The ribosomal protein bS16 poses a problem of charge and shape. It is rich in lysine and arginine, whose flexible, charged ends can stay comfortably in water, and a binder has to engage them while also fitting the nonpolar side chains that lie among them.

Target sequence: MPVKIRLQRHGSKKRPFYFIVVADARSPRDGKFIQKLGTYNPLTVPATVQLDRQKALDWLHKGAQPTDTVRRILSFKGVLYLKHLLRGVKLGLFDEAAAMVKFQEWHGEHETQVRKRQEAEAKDRRGRRAGAPIVRRRNEES

Starting design, a minibinder of 81 residues: DEEEEYEERYDILQEAFKYYKGNPEIRKYFNSYFGFDEEDEEEDEEEGFLVFAAFIVADDELMEFIKEKSPELYELLMKLR

The two are predicted to dock like this:
């Protein structure tokens, strides 16, 4: 049974907001789906992606086919990199613990660059638009 | 004002798509850079650009390439930064 991972459009005409869903390929894009993996808001700076990486990976292993847009999102969130690392484990190039160390190193560097960019862009927009809040990430507090 | 901000950004992206669609060299470079198969025509190209543009804006190397190939697209995308 062909299963797709695709974006399901929500929101309004000029404010799209997307669910990242697993659905039967024959289902209408905006209809029934099997599971919601996350959300995507393309209109924030940077775009906001919330994704359950493990669930996405599980479905990819089951043969679910991501659309090109979802593939771009999965790549950005490191899901495809993680899938690549786990293939290396399956091929015997390194064990799963080493693969997770490599992924965590990538993830830490990636999130640091994203945070720096997000803070810089928000600061610039505050200077151009009154009332736009700066979203600060807190790594060490709750 | 938040809804107004989202609508402005959407309008910018919609205009930017026209320059993106009209420049196959930029489209081909980005698909190769991200490792995507540009021959997949099953997906709405405009919707794909909307999603893809957010990743372009965050990438300084890609933005410099765009500046060289399409100053109009570059200026629109810089408004999103």
């Amino acid at each position: 049974m062909p299963v797709k991972i695709r974006l399901q459009r929500h929101g309004s005409k000029k404010r799209p907001f997307y669910f990242i869903v697993v659905a039967d390929a024959r289902s209408p894009r905006d209809g029934k789906f099997i599971q919601k993996l996350g959300t995507y808001n393309p209109l924030t700076v940077p775009a906001t992606v919330q994704l359950d990486r493990q669930k996405a990976l599980d479905w990819l292993h089951k043969g679910a086919q991501p659309t090109d847009t979802v593939r771009r999102i999965l790549s950005f969130k490191g899901v495809l990199y993680l899938k690549h690392l786990l293939r290396g484990v399956k091929l015997g190039l390194f064990d799963e613990a080493a693969a997770m160390v490599k992924f965590q190193e990538w993830h830490g560097e990636h999130e640091t660059q994203v945070r720096k960019r997000q803070e810089a862009e928000a600061k610039d927009r505050r200077g151009r638009r009154a009332g736009a809040p700066i979203v600060r990430r807190r790594n060490e507090e709750s | 004002d938040e809804e107004e901000e989202y609508e402005e950004r959407y309008d910018i992206l919609q205009e930017a798509f026209k320059y993106y669609k009209g420049n196959p060299e930029i489209r081909k470079y980005f698909n190769s850079y991200f490792g995507f198969d540009e021959e997949d025509e099953e997906e709405d190209e405009e919707e794909g650009f909307l999603v893809f543009a957010a990743f372009i804006v965050a990438d300084d190397e890609l933005m410099e390439f765009i500046k060289e190939k399409s100053p109009e697209l570059y200026e629109l995308l810089m408004k999103l930064r």

All structures and outcomes here are computational predictions, not experimental measurements. Each step applies its replacements to the running best, initially the starting design, and is judged against it.

## Step 1: E7N/F36V/R81L

E7N/F36V/R81L ranks worse. In the starting design, E7 in the first helix lies against target K14, loop residue F36 rests on target R72, and the terminal R81 forms a salt bridge with target E121. The replacements remove charges and an aromatic ring, any of which could matter. The variant has no reliable modelled placement, so the cause stays open, and the starting design is kept.

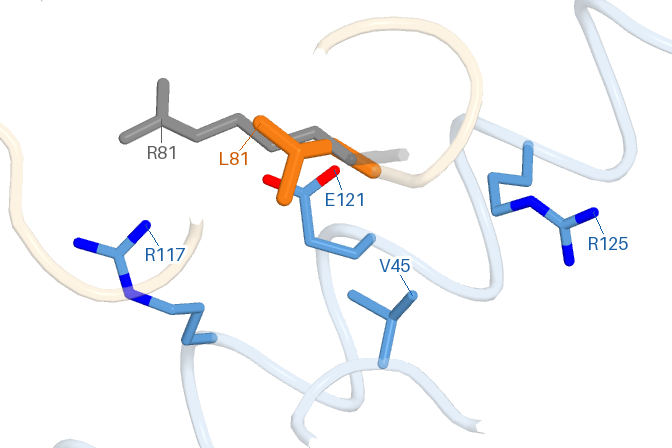
R81L beside target V45, R117, E121 and R125, with the old side chain gray, the new one orange and target residues blue. Throughout, dashed lines are the polar contacts of just the one model drawn; the text follows the consensus of the predictions, so the two can differ.

## Step 2: A58Q

With A58Q, predicted affinity is essentially unchanged. A58, in the binder's third helix, only grazes target R117. Glutamine lies against that arginine, with a hydrogen bond involving the backbone, and binder F36 gains contact with target D68. These additions bring no clear benefit, perhaps because holding flexible side chains in place has its own cost. Alanine stays.

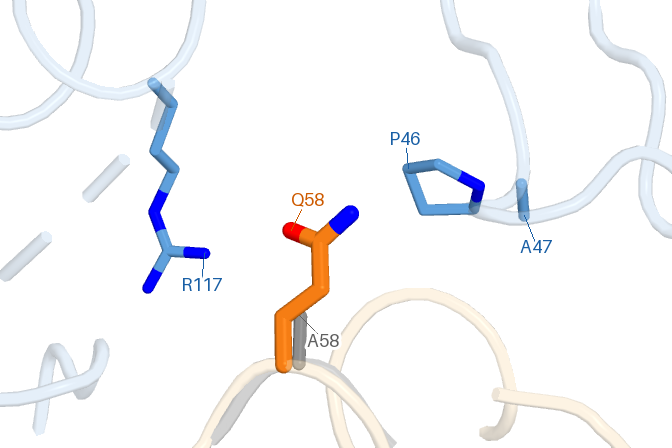
A58Q near target P46, A47 and R117, with the old binder laid onto the new pose.

## Step 3: L50W/V51F/D60N

The calculation disfavors L50W/V51F/D60N. In the third helix, L50 rests on target Y18, while V51 sits against target Y40, T69 and I73 and has a backbone hydrogen bond to Y40. D60 in the fourth helix merely brushes target R117. Large rings may overcrowd the space around L50 and V51, but the variant's pose is too uncertain to show this, and it is dropped.

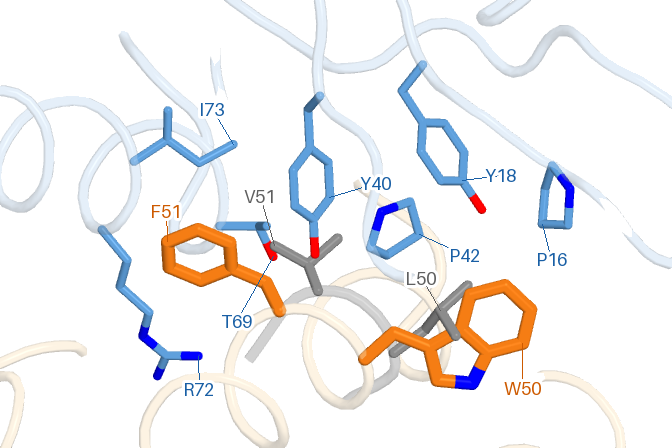
V51F and L50W among target P16, Y18, Y40, P42, T69, R72 and I73.

## Step 4: Y6W

Y6W ranks about level with the running best. Y6, in the first helix, contacts target R15 and L43. Tryptophan keeps L43 and exchanges R15 for T44, while binder E3 and E7 come against R15 and binder Y10 reaches L43. The larger ring seems to redistribute contacts without improving the fit, and it is not adopted.

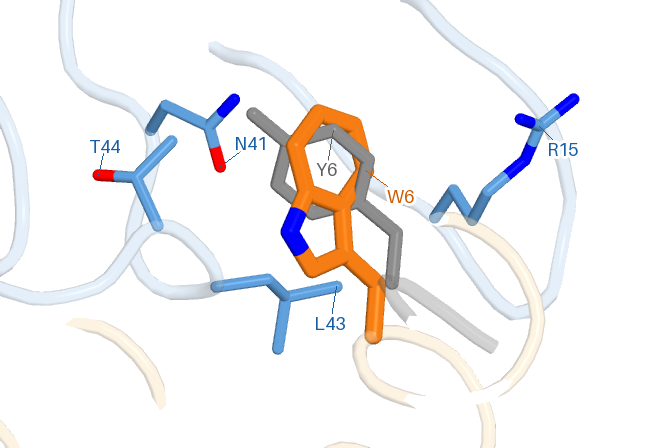
Y6W beside target R15, N41, L43 and T44.

## Step 5: E7D/F55L/K79D

E7D/F55L/K79D is expected to be a weaker binder. F55, in the third helix, covers target I73 and F76, a nonpolar patch that leucine may fill less fully. Aspartate shortens the reach of position 7 toward target K14, and K79 in the fifth helix has no lasting contact to lose. No dependable pose emerges to separate these effects, and the starting design remains the running best.

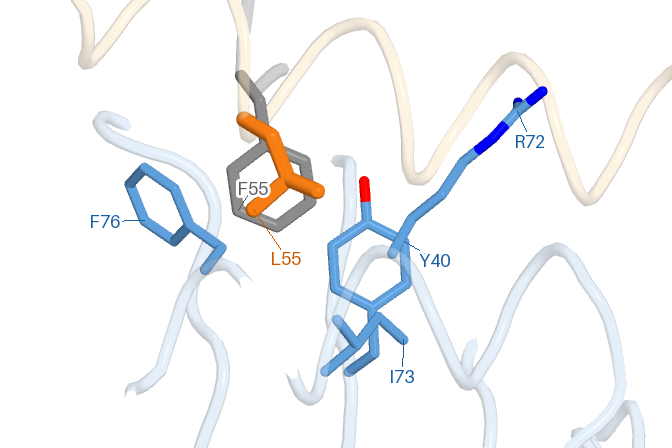
F55L with target Y40, R72, I73 and F76.

## Step 6: Y10A/L80I/R81E

Predicted affinity decreases with Y10A/L80I/R81E. Alanine removes the first-helix ring that lies on target K14 and P16, and glutamate puts a negative charge where R81 pairs with target E121. Both are plausible costs, whereas L80 only skims target V45. The variant cannot be placed with confidence and is set aside.

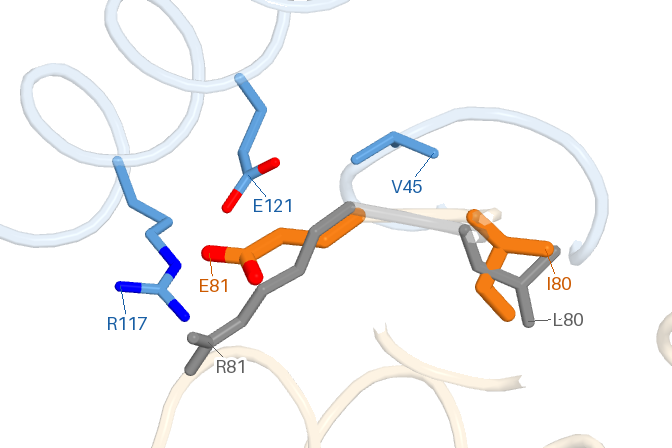
R81E and L80I near target V45, R117 and E121, with the variant laid onto the earlier design's pose.

## Step 7: E7L/F52L/R81F

E7L/F52L/R81F is predicted to bind more weakly. Nonpolar side chains replace the charges facing target K14 and E121, and F52 in the third helix gives up the ring that rests on target R72. Extra hydrophobicity may be a poor exchange beside charged partners, although the model settles on no trustworthy arrangement. None of these replacements is kept.

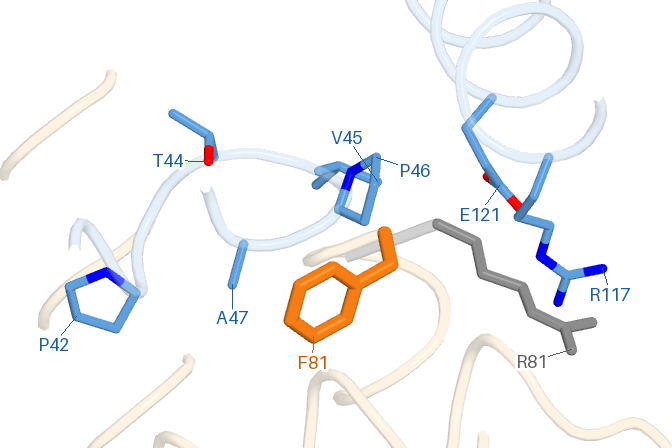
R81F near target P42, T44, V45, P46, A47, R117 and E121, with the variant laid onto the earlier design's pose.

## Step 8: A54M/L80Q/R81D

The calculation shows no real preference for or against A54M/L80Q/R81D. A54 in the third helix touches target A47, whereas methionine reaches target Y40, I73 and F76, with a backbone hydrogen bond to Y40. Q80 settles against target V45, and D81 loses the salt bridge to target E121.

The whole binder shifts. Its Y10 gains target L43, and its E46 pairs with target R9 and hydrogen-bonds to target Y18. Meanwhile its E47 leaves Y18, and V51 no longer nestles against Y40 and I73. Gains and losses appear to cancel, and the starting design is retained.

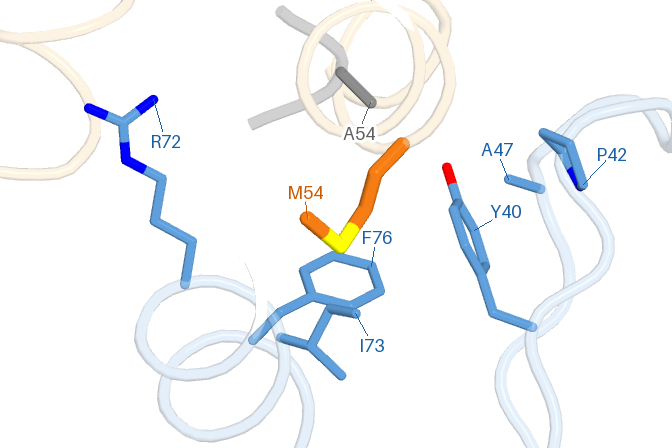
A54M among target Y40, P42, A47, R72, I73 and F76.

## Step 9: E5K/L50V/R81Q

E5K/L50V/R81Q ranks about the same. It reverses the first-helix charge that pairs with target R129, shortens the side chain on target Y18, and neutralizes the partner of target E121. The old contacts would suggest a penalty, and with no reliable new pose the tie is unexplained. The variant is not carried forward.

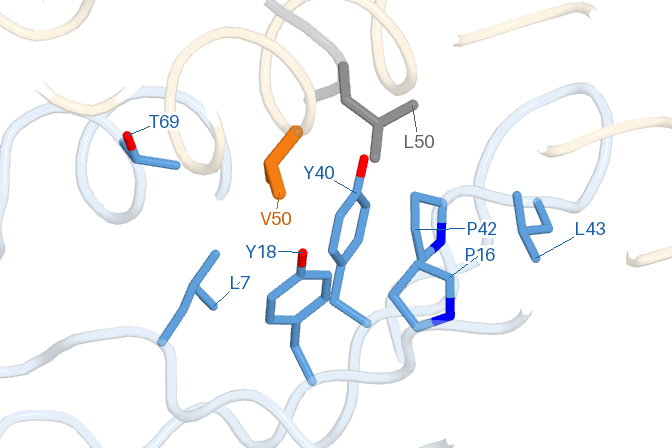
L50V with target L7, P16, Y18, Y40, P42, L43 and T69.

## Step 10: Y6Q

Y6Q is predicted to bind more tightly and becomes the running best. Like tyrosine, glutamine lies against target R15 and L43, but it also hydrogen-bonds to R15. Binder E3 and E7 close against R15, and binder N31 gains a hydrogen bond to target R72.

This replacement stands alone, so the gain belongs to it. Tryptophan also brought E3 and E7 to R15 without benefit, which suggests that a slender, polar side chain suits this spot better than a ring does.

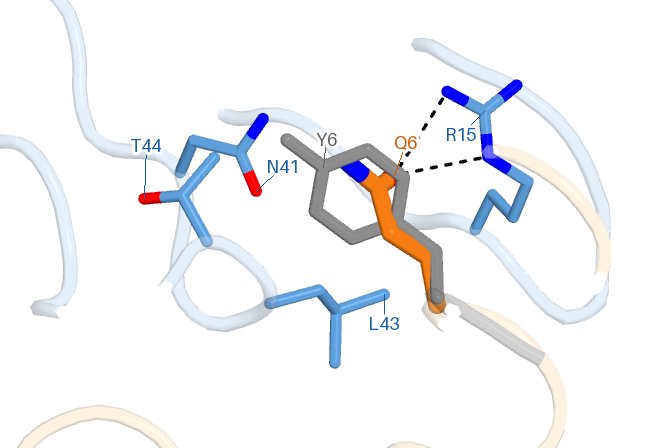
Y6Q beside target R15, N41, L43 and T44.

## Step 11: F30V/Y33F/G48Y

The calculation favors F30V/Y33F/G48Y, and all three replacements are carried forward. Positions 30 and 33, in the second helix, make no persistent target contact before or after. In the third helix, G48 only grazes target T69 and R72, while tyrosine lies against T69.

Elsewhere, binder E7 forms a salt bridge with target R15, E47 hydrogen-bonds to target Y18, and V51 reaches target L7. The hydrogen bonds from Q6 to R15 and from N31 to R72 disappear, as does the contact of F36 with R72. Replacing glycine may both add surface and steady the helix, but the second-helix changes could also contribute by reseating the binder.

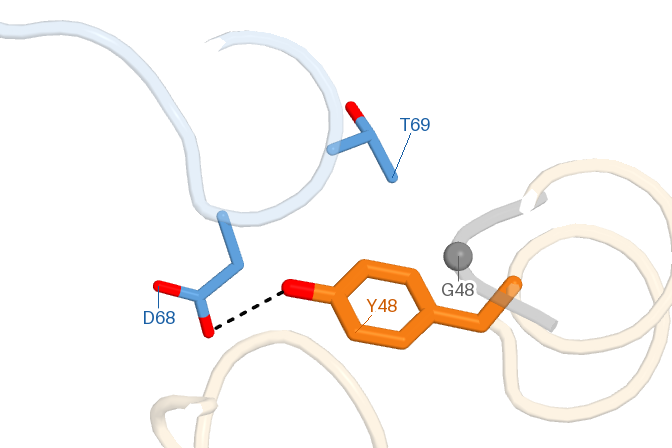
G48Y next to target D68 and T69.

## Step 12: Y48K/F52S/F55Y

Predicted affinity increases with Y48K/F52S/F55Y, which becomes the running best. K48 keeps the contact with target T69 and adds a salt bridge to target D68. S52 gives up the contacts that phenylalanine had with D68, T69 and R72, while Y55 covers target R72, I73 and F76 as F55 did.

Binder E43, in the loop before the third helix, gains hydrogen bonds to target T67 and the backbone of T69, and binder D44 loses a salt bridge to target R29. Lysine plausibly helps by offsetting the negative charge crowded around D68, though no replacement is isolated here.

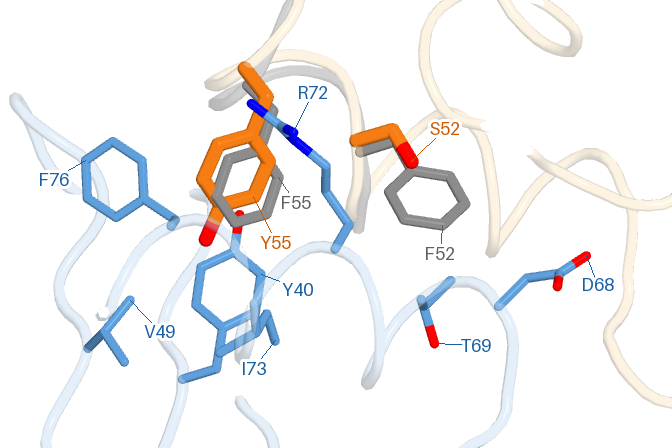
F55Y and F52S with target Y40, V49, D68, T69, R72, I73 and F76.

## Step 13: E7Q/F34Y/E43K

E7Q/F34Y/E43K ranks far worse and is discarded. E43 hydrogen-bonds to target T67 and T69 and to the backbone of D68 and T69, whereas lysine leaves this site and just brushes target R29. Binder K48 also loses its close fit against D68 and T69. Q7 forfeits the salt bridge to target R15 and hardly reaches R15 or K14, while position 34 in the second helix stays on target R72.

New hydrogen bonds from binder Q6, Y10 and F36 do not compensate. The likeliest cost is the loss of the glutamates, particularly E43, whose carboxylate can accept hydrogen bonds as a lysine amine cannot.

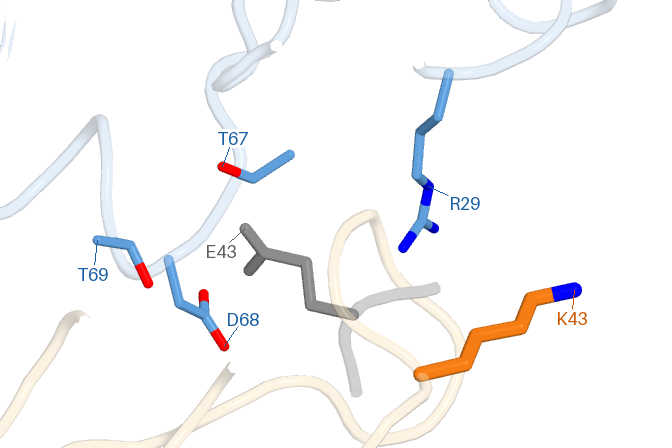
E43K with target R29, T67, D68 and T69.

## Step 14: E41D/Y55F/K79E

E41D/Y55F/K79E is expected to be a stronger binder and takes over as the running best. Loop position 41 stays clear of the target, F55 has the same partners as Y55 (target R72, I73 and F76), and E79 makes glancing contact with target R128. The contacts explain little. Removing a hydroxyl may suit the nonpolar patch, and turning a positive charge negative may suit the arginine-rich helix of the target.

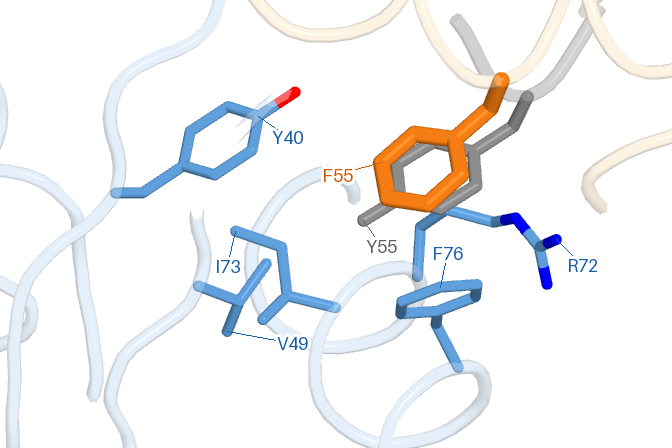
Y55F with target Y40, V49, R72, I73 and F76.

## Step 15: R9F/Y10E/F55Y

The calculation strongly disfavors R9F/Y10E/F55Y. Binder R9 hydrogen-bonds to the backbone of target L43 and lies along L43 and V45, while Y10 covers target K14, P16 and L43. Phenylalanine cannot donate that hydrogen bond, and glutamate is a poor substitute for the ring. The pose is unreliable, so blame is uncertain, but Y55 was compatible with a good ranking earlier, which points toward the first helix. The running best stands.

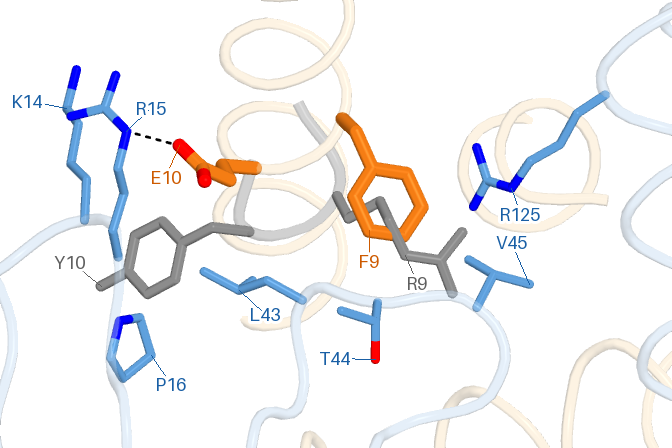
Y10E and R9F with target K14, R15, P16, L43, T44, V45 and R125.

## Step 16: E42K/F55Y/R81K

E42K/F55Y/R81K is predicted to bind much more weakly and is not kept. Loop residue E42 forms a salt bridge with target K4, whereas lysine finds no stable partner. Y55 retains the contacts of F55. Like R81, K81 touches target E121 and has a backbone hydrogen bond to target R125, and it adds a salt bridge to E121. Binder D60, however, loses its salt bridge to target R117. The charge reversal at position 42 is a likely cause, though the other replacements may share the cost.

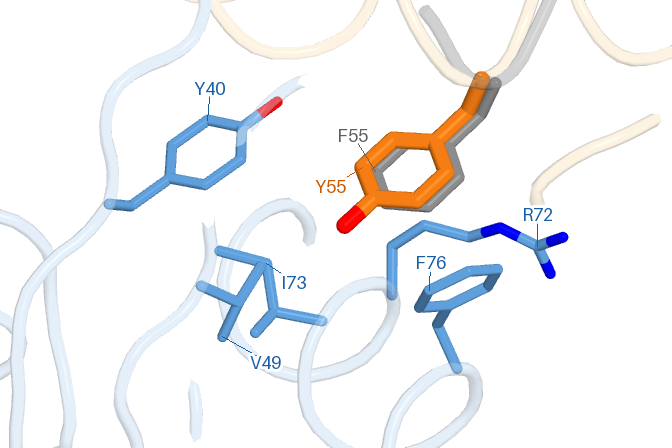
F55Y with target Y40, V49, R72, I73 and F76.

## The resulting design

The overall best comes from step 14. It ranks far better than the start and has a confidently predicted interface. It carries Y6Q/F30V/Y33F/E41D/G48K/F52S/K79E, with position 55 back at phenylalanine.

Final sequence: DEEEEQEERYDILQEAFKYYKGNPEIRKYVNSFFGFDEEDDEEDEEEKFLVSAAFIVADDELMEFIKEKSPELYELLMELR

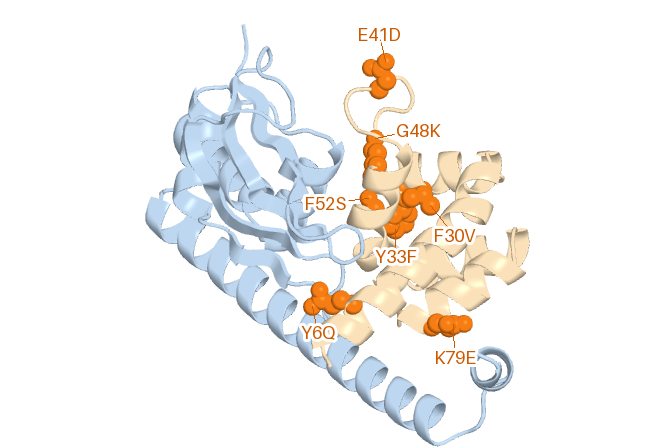
The final complex, with the target pale blue, the binder pale orange and the side chains that differ from the start as orange spheres.

## What the target wants

The predictions favor a nonpolar center bordered by well-placed polar groups, although most evidence comes from combined replacements. On the binder's third helix, they favor a compact V51 against target L7, Y18, Y40 and T69, and an aromatic residue at 55, probably phenylalanine, over target R72, I73 and F76. On the first helix, they favor glutamine at 6, arginine at 9 to reach the backbone of target L43, and the ring of Y10 across target K14, P16 and L43.

The favored charges match their local partners. Binder E7 and D11 face target R15 and K14, E42 faces target K4, E47 faces target R9 and Y18, and D60 faces target R117. Around target T67 to T69, the preferred design uses E43 as a hydrogen-bond acceptor and K48 as a partner for D68.

The calculations argue against lysine at 42 or 43, replacing E7 or Y10, and putting large rings at 50 and 51 together. Added bulk at 6, 54 or 58 brings no predicted gain in the variants tried, so an extra contact is not by itself a reason to keep a replacement.